# Side-chain edits in a minibinder against an actinomycete DUF1330 protein

The target is a DUF1330 domain-containing protein from Actinomycetes: MSKGYVIFTEKISDSDALAAYSAAAVPSVIAAGGTAIIAGPPHLVAEGNWHGDITVVLEFESVATANAWYTGPDYQAVIAQRHEAATSNVVILEGFTPPTLA

The starting design is a 77-residue helical minibinder: SEEERLLEQAERNIEFFVAMLMIIKEKAEDDGEDPEEIIESAFAAFKKGLKKQFKDFGEEFQEELERLFDREFEELQ

The predicted pose of the binder on its target:
């Protein structure tokens, strides 16, 4: 089964709010079986424009699990805090599954 | 075991939270703000919430989780 990914690009506007949001949100990621695999500023914007001061990539067991986390009550209870802390782009993506060799 | 896998996942997400706090600390300093109270308050709230989430897990799990918190808090000092 392909993994699911949630990618955030965040332009920070309130550091206190971001810290509070992060403390409240990360437990919900753990409860949903998610793991952060990228968190930080872009090392290099090689071409084009990149939104945000930081990029976060969360990995879940499937895109269905990623969707369930994002729309679920635990995360939705704190999502307004992210909106207060940062302007964000958020996308949910399905990882590819390589063909199985017989 | 399932507990070992969950502890490994929790470790990675605790590291993620600390990475976020380090970024927030740097931005607060760049903005001329003192980040110490923000960092301590956020870490305390995170620790409290995560301990509550895992309250039903066994004693060894709780000890490992506490060790992870102590280790990662040192990174913020």

The site combines a helical stretch of the target, from S15 to A31, with strand residues including I12, A36, A39, I54, V56 and L58. It is largely nonpolar and faces the binder's first two helices. Nothing here is measured in a laboratory: all structures and outcomes are computed. Residues belong to the binder unless marked as the target's.

## 1. F16V, M20W and K27I

Introducing F16V, M20W and K27I greatly decreases predicted affinity relative to the starting design. In helix 1, F16 spans target V26, A36, A39, V56 and L58, whereas valine reaches only A36. W20 adds contacts with target L18 and A39, and I27 merely grazes target I12. Vacating the hydrophobic patch under F16 is a plausible cause, though no edit is isolated.

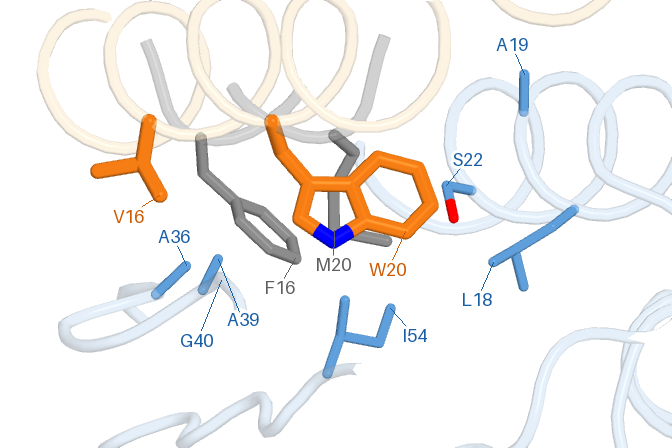
M20W and F16V near target L18, A36, A39 and I54, with old side chains gray, new ones orange and target residues blue. The close-ups each come from a single predicted structure, whose polar contacts are dashed; some don't hold up in repeat predictions, and the text doesn't count them.

## 2. F16Y, A42V and Q53D

Together, F16Y, A42V and Q53D destabilize the modelled complex. Tyrosine preserves the contacts of F16, and V42, in helix 2, still meets target A19. Q53 loses its hydrogen bond to the backbone of target P27 and its contact with target A31. Aspartate is shorter and cannot donate that bond, which may contribute.

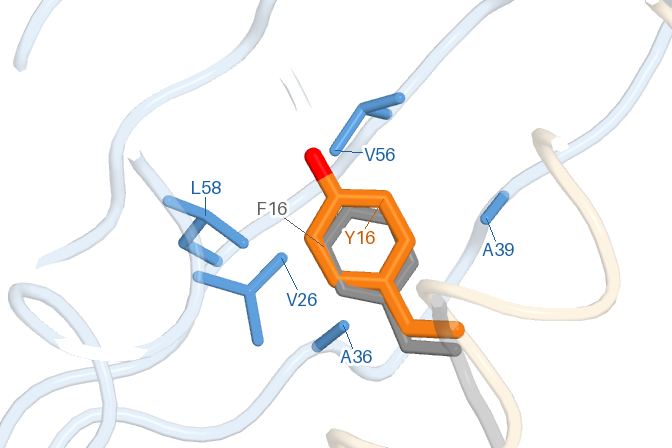
F16Y among target V26, A36, A39, V56 and L58.

## 3. Q9L, F46H and R67K

All told, the Q9L, F46H and R67K variant is predicted to bind much more weakly. Leucine gives up the hydrogen bonds from Q9 to the backbone of target I30 and G34. H46 keeps the contacts of F46 with target A23, V26 and P27 and adds a backbone hydrogen bond, but a polar ring may suit this nonpolar surface poorly. Position 67 has no lasting target contact.

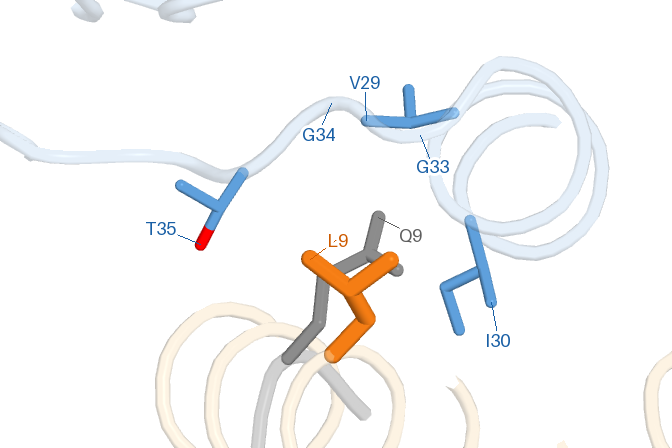
Q9L beside target I30, G33 and G34.

## 4. Q9F, L21M and L50I

The edits Q9F, L21M and L50I lower predicted affinity. F9 lies against target I30, G33 and G34 without glutamine's hydrogen bonds, and N13 loses its bond to the backbone of target A36. M21 and I50 retain their predecessors' partners, so the visible cost is in backbone hydrogen bonding.

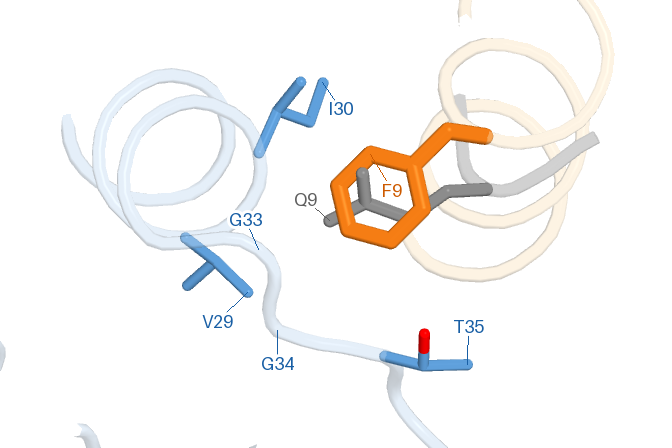
Q9F beside target I30, G33 and G34.

## 5. Q9L, L21M and A44K

Introducing Q9L, L21M and A44K increases predicted affinity, and this variant becomes the running best. L9 touches only target G33, M21 stays on target A19, and K44 makes no persistent contact. Elsewhere, A10, N13 and F54 gain contacts with target I30, V26 and A31, respectively, while F17 and L50 lose some.

The hydrogen bonds lost in variant 4 are absent here too, so they are evidently dispensable, and modest repacking may explain the gain. Q9L's presence also shifts suspicion in variant 3 toward F46H.

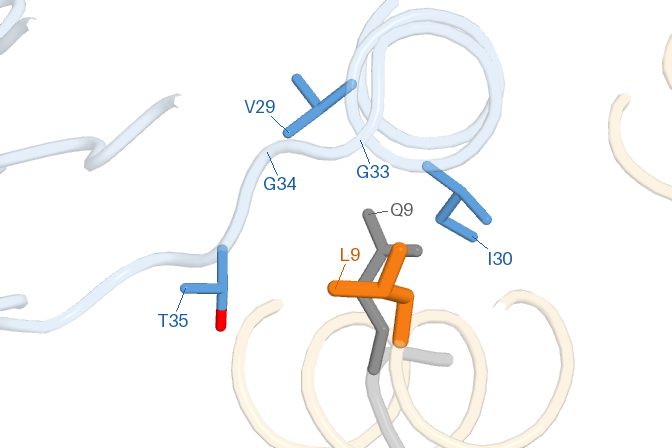
Q9L against target G33, near I30 and G34.

## 6. A10W, M21R and G49W

The combination of A10W, M21R and G49W severely destabilizes the predicted complex, leaving no reliable binding arrangement. Beforehand, A10 rests on target I30, M21 on target A19, and G49 just brushes target P27. Two bulky rings and a new charge could crowd this interface, but no dependable contacts are available to test that inference.

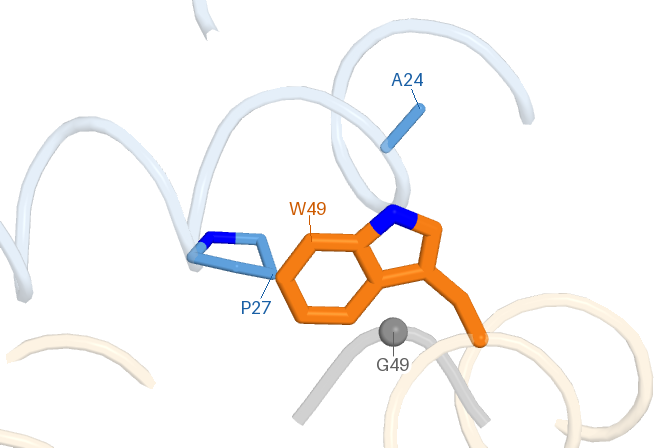
G49W near target A24 and P27.

## 7. I24V, I39V and L50V

Overall, the I24V, I39V and L50V variant is expected to bind more strongly and becomes the running best. V24 still meets target S15, L18 and A19, V50 contacts target I30 in place of P27, and position 39 stays out of the interface. L9 gains target I30, and M20 exchanges target I54 for L18. Each edit removes one carbon while preserving hydrophobicity, perhaps letting the helices settle more comfortably.

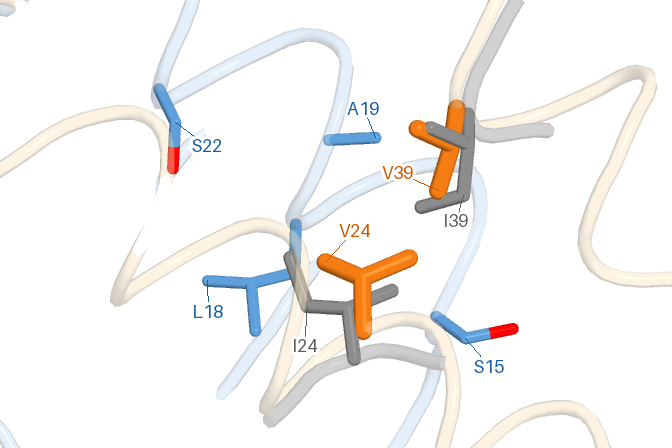
I24V and I39V, with target S15, L18, A19 and S22.

## 8. V24S, K27M and A28T

The edits V24S, K27M and A28T sharply lower predicted affinity. S24 and T28 both hydrogen-bond to target S15, but E33 loses its own bond to that residue, and M27 keeps only target I12. Serine also abandons valine's packing against target L18 and A19, for which the new polar contacts are probably poor compensation.

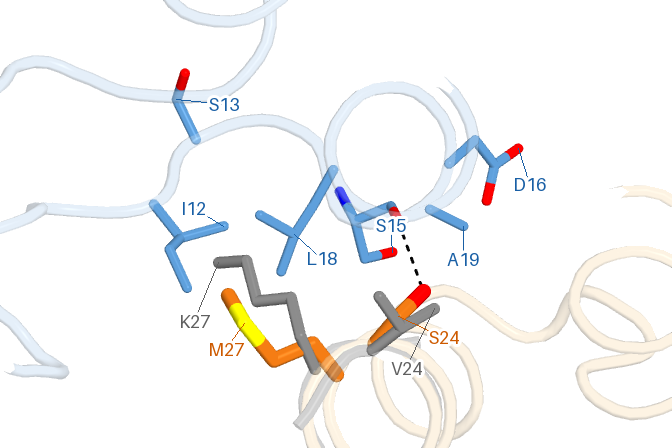
V24S and K27M near target I12, S15, L18 and A19.

## 9. F17H, K27I and F46V

Introducing F17H, K27I and F46V decreases computed affinity. H17 stays on target S22 and A23, adding a hydrogen bond to S22 and contact with target V26. I27 shifts to target D53. V46 retains target V26 but loses A23 and P27, suggesting again that this helix face favors a broad nonpolar ring.

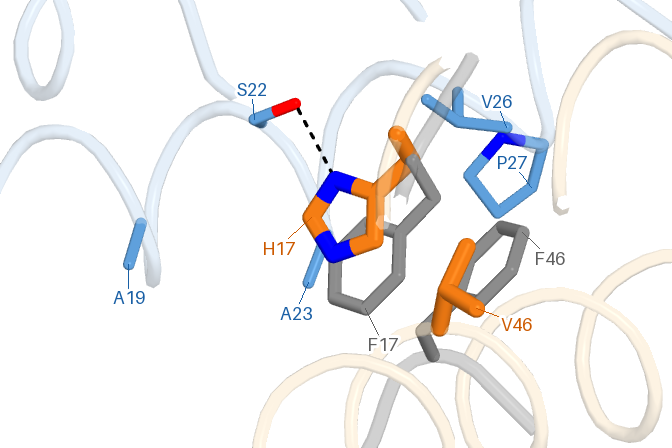
F17H and F46V along target S22, A23, V26 and P27.

## 10. F16Y, K27Q and Q53L

Together, F16Y, K27Q and Q53L leave the modelled complex about as stable as the running best, which is retained. Y16 preserves the ring's contacts, Q27 keeps target I12, and L53 covers target I30 and A31 as glutamine does. Tyrosine thus seems tolerated, making A42V or Q53D likelier causes of the decline in variant 2.

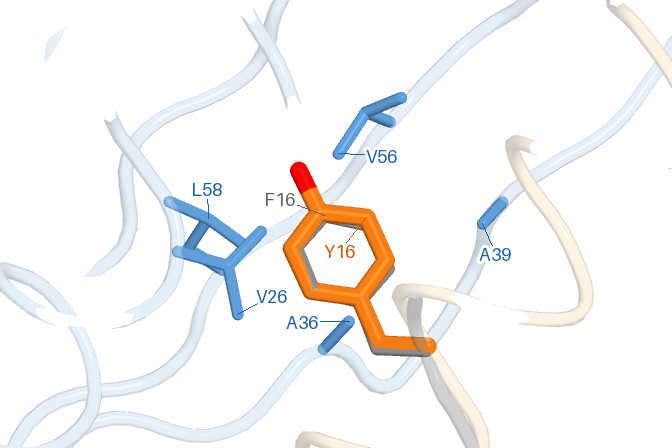
F16Y over target V26, A36, A39, V56 and L58.

## 11. F17L, K27R and A45L

The F17L, K27R and A45L variant is predicted to bind far more weakly. L17 still touches target S22 and A23, R27 keeps target I12 and S15, and L45 newly reaches target A20 and A24. Meanwhile, F16 loses target L58 and L9 loses target I30. Added bulk at 45 or the missing ring at 17 may disturb how the binder sits.

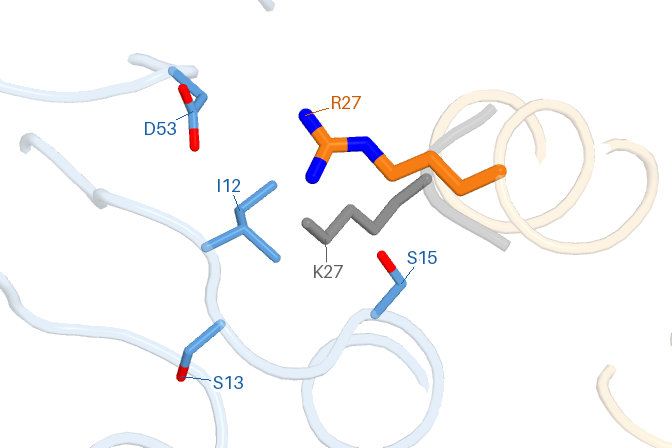
K27R near target I12, S13 and S15.

## 12. F16V, M21W and K27W

The edits F16V, M21W and K27W lower predicted affinity. The binder shifts, with W21 spreading from target A19 to S22, A23 and V26, and W27 reaching target P41, D53 and I54. V16 again touches only target A36. The new aromatic contacts apparently fail to make up for the ring lost over the strands.

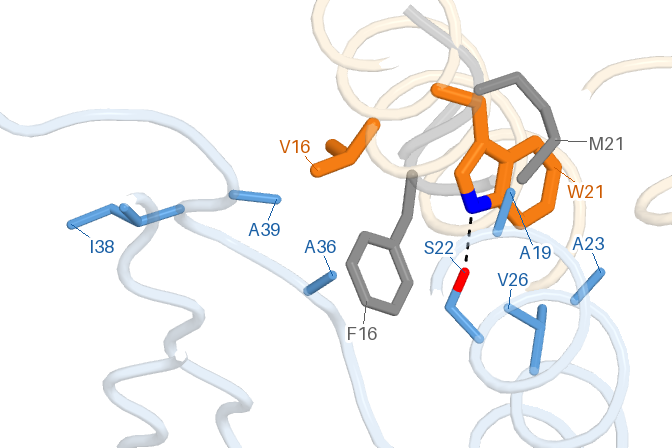
F16V and M21W with target A19, S22, A23, V26 and A36.

## 13. E3D, K27L and P35A

Introducing E3D, K27L and P35A leaves predicted affinity essentially unchanged, and the running best stands. Positions 3 and 35 make no sustained target contact. L27 keeps target I12 while releasing S13 and S15, so neither those two contacts nor lysine's charge appears essential.

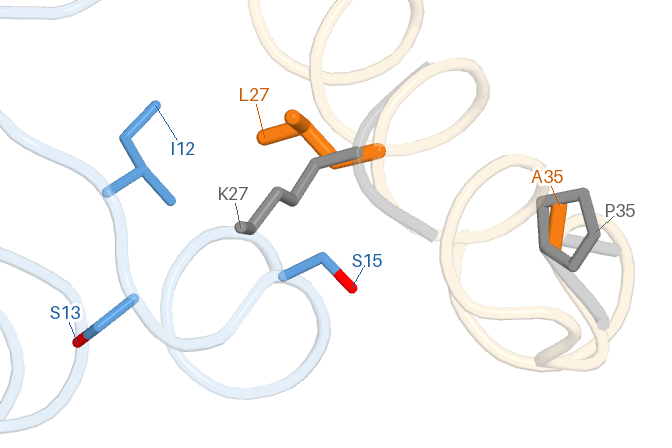
K27L and P35A, with target I12, S13 and S15.

## 14. R12W, F16I and A28V

Combined, R12W, F16I and A28V strongly destabilize the modelled complex. W12 remains on target T35 and adds a hydrogen bond to the backbone of target A36, while V28 only skims target S15. I16, like valine, reaches target A36 alone. Hydrophobicity without an aromatic ring's reach seems insufficient here.

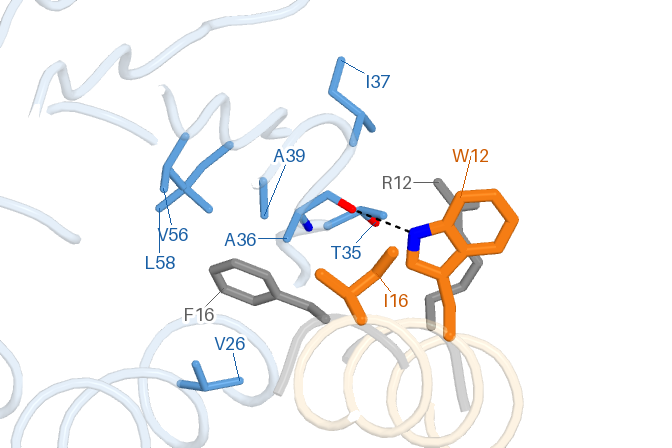
F16I and R12W near target T35, A36, V56 and L58.

## 15. R12F, I38L and A42V

All told, the R12F, I38L and A42V variant is expected to bind much more weakly. The edited positions keep their respective partners, target T35, D16 and A19, so their contacts do not explain the decline. However, F16 loses target L58 and V24 loses target L18. A42V also appears in variant 2, and its extra bulk could push the surfaces apart.

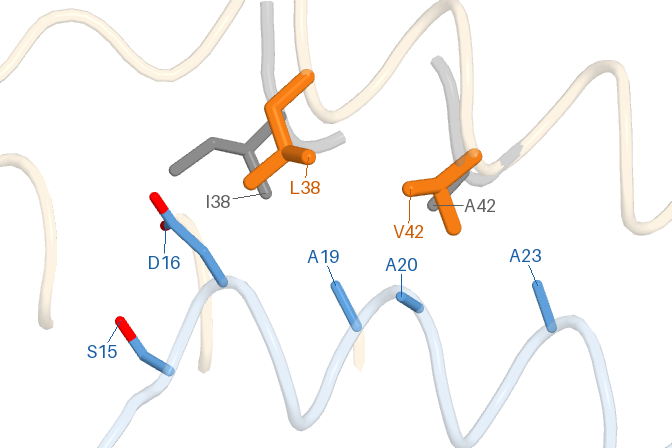
A42V and I38L beside target D16 and A19.

## 16. K27A, Q53V and F57K

The edits K27A, Q53V and F57K keep predicted affinity roughly unchanged, so they are not carried forward. A27 has only marginal contact with target S15, V53 keeps target A31 while exchanging I30 for P27, and loop position 57 has no regular partner. Even removing most of the lysine appears to cost little.

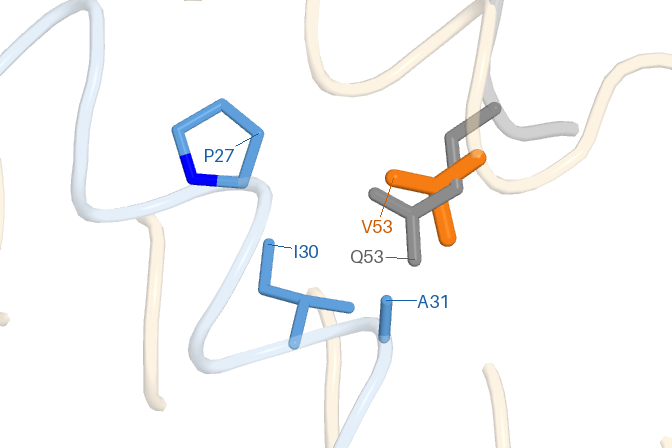
Q53V near target P27, I30 and A31.

## What the target favors

The best design is variant 7, which carries Q9L, L21M, I24V, I39V, A44K and L50V. It has a confidently modelled interface and is predicted to bind far better than the starting design.

Its sequence is: SEEERLLELAERNIEFFVAMMMIVKEKAEDDGEDPEEIVESAFKAFKKGVKKQFKDFGEEFQEELERLFDREFEELQ

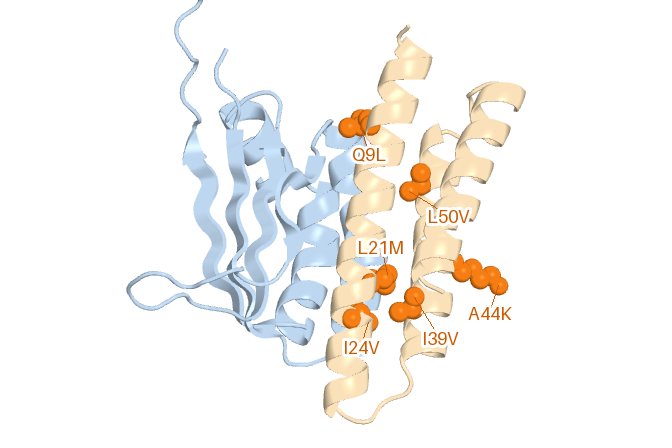
The final complex, with the target pale blue, the binder pale orange and side chains that differ from the start as orange spheres.

Because edits come in groups, preferences at individual positions remain inferences. The predictions favor phenylalanine or tyrosine at 16, spanning target V26 and the strand patch, with F17 and F46 covering the target helix. They favor a compact hydrophobic residue at 24 against target L18 and A19, methionines at 20 and 21, and L9, V50 and F54 around target I30, where N13 also bonds to the backbone of target G34. Position 27 accepts glutamine, leucine or alanine, and position 53 accepts leucine or valine.

The predictions disfavor short branched side chains at 16, polar replacements at 17, 24 and 46, and aspartate at 53. More tentatively, they disfavor aromatic rings at 12 and added bulk at 10, 42, 45 and 49. Well-fitted nonpolar packing appears to serve this target better than additional hydrogen bonds.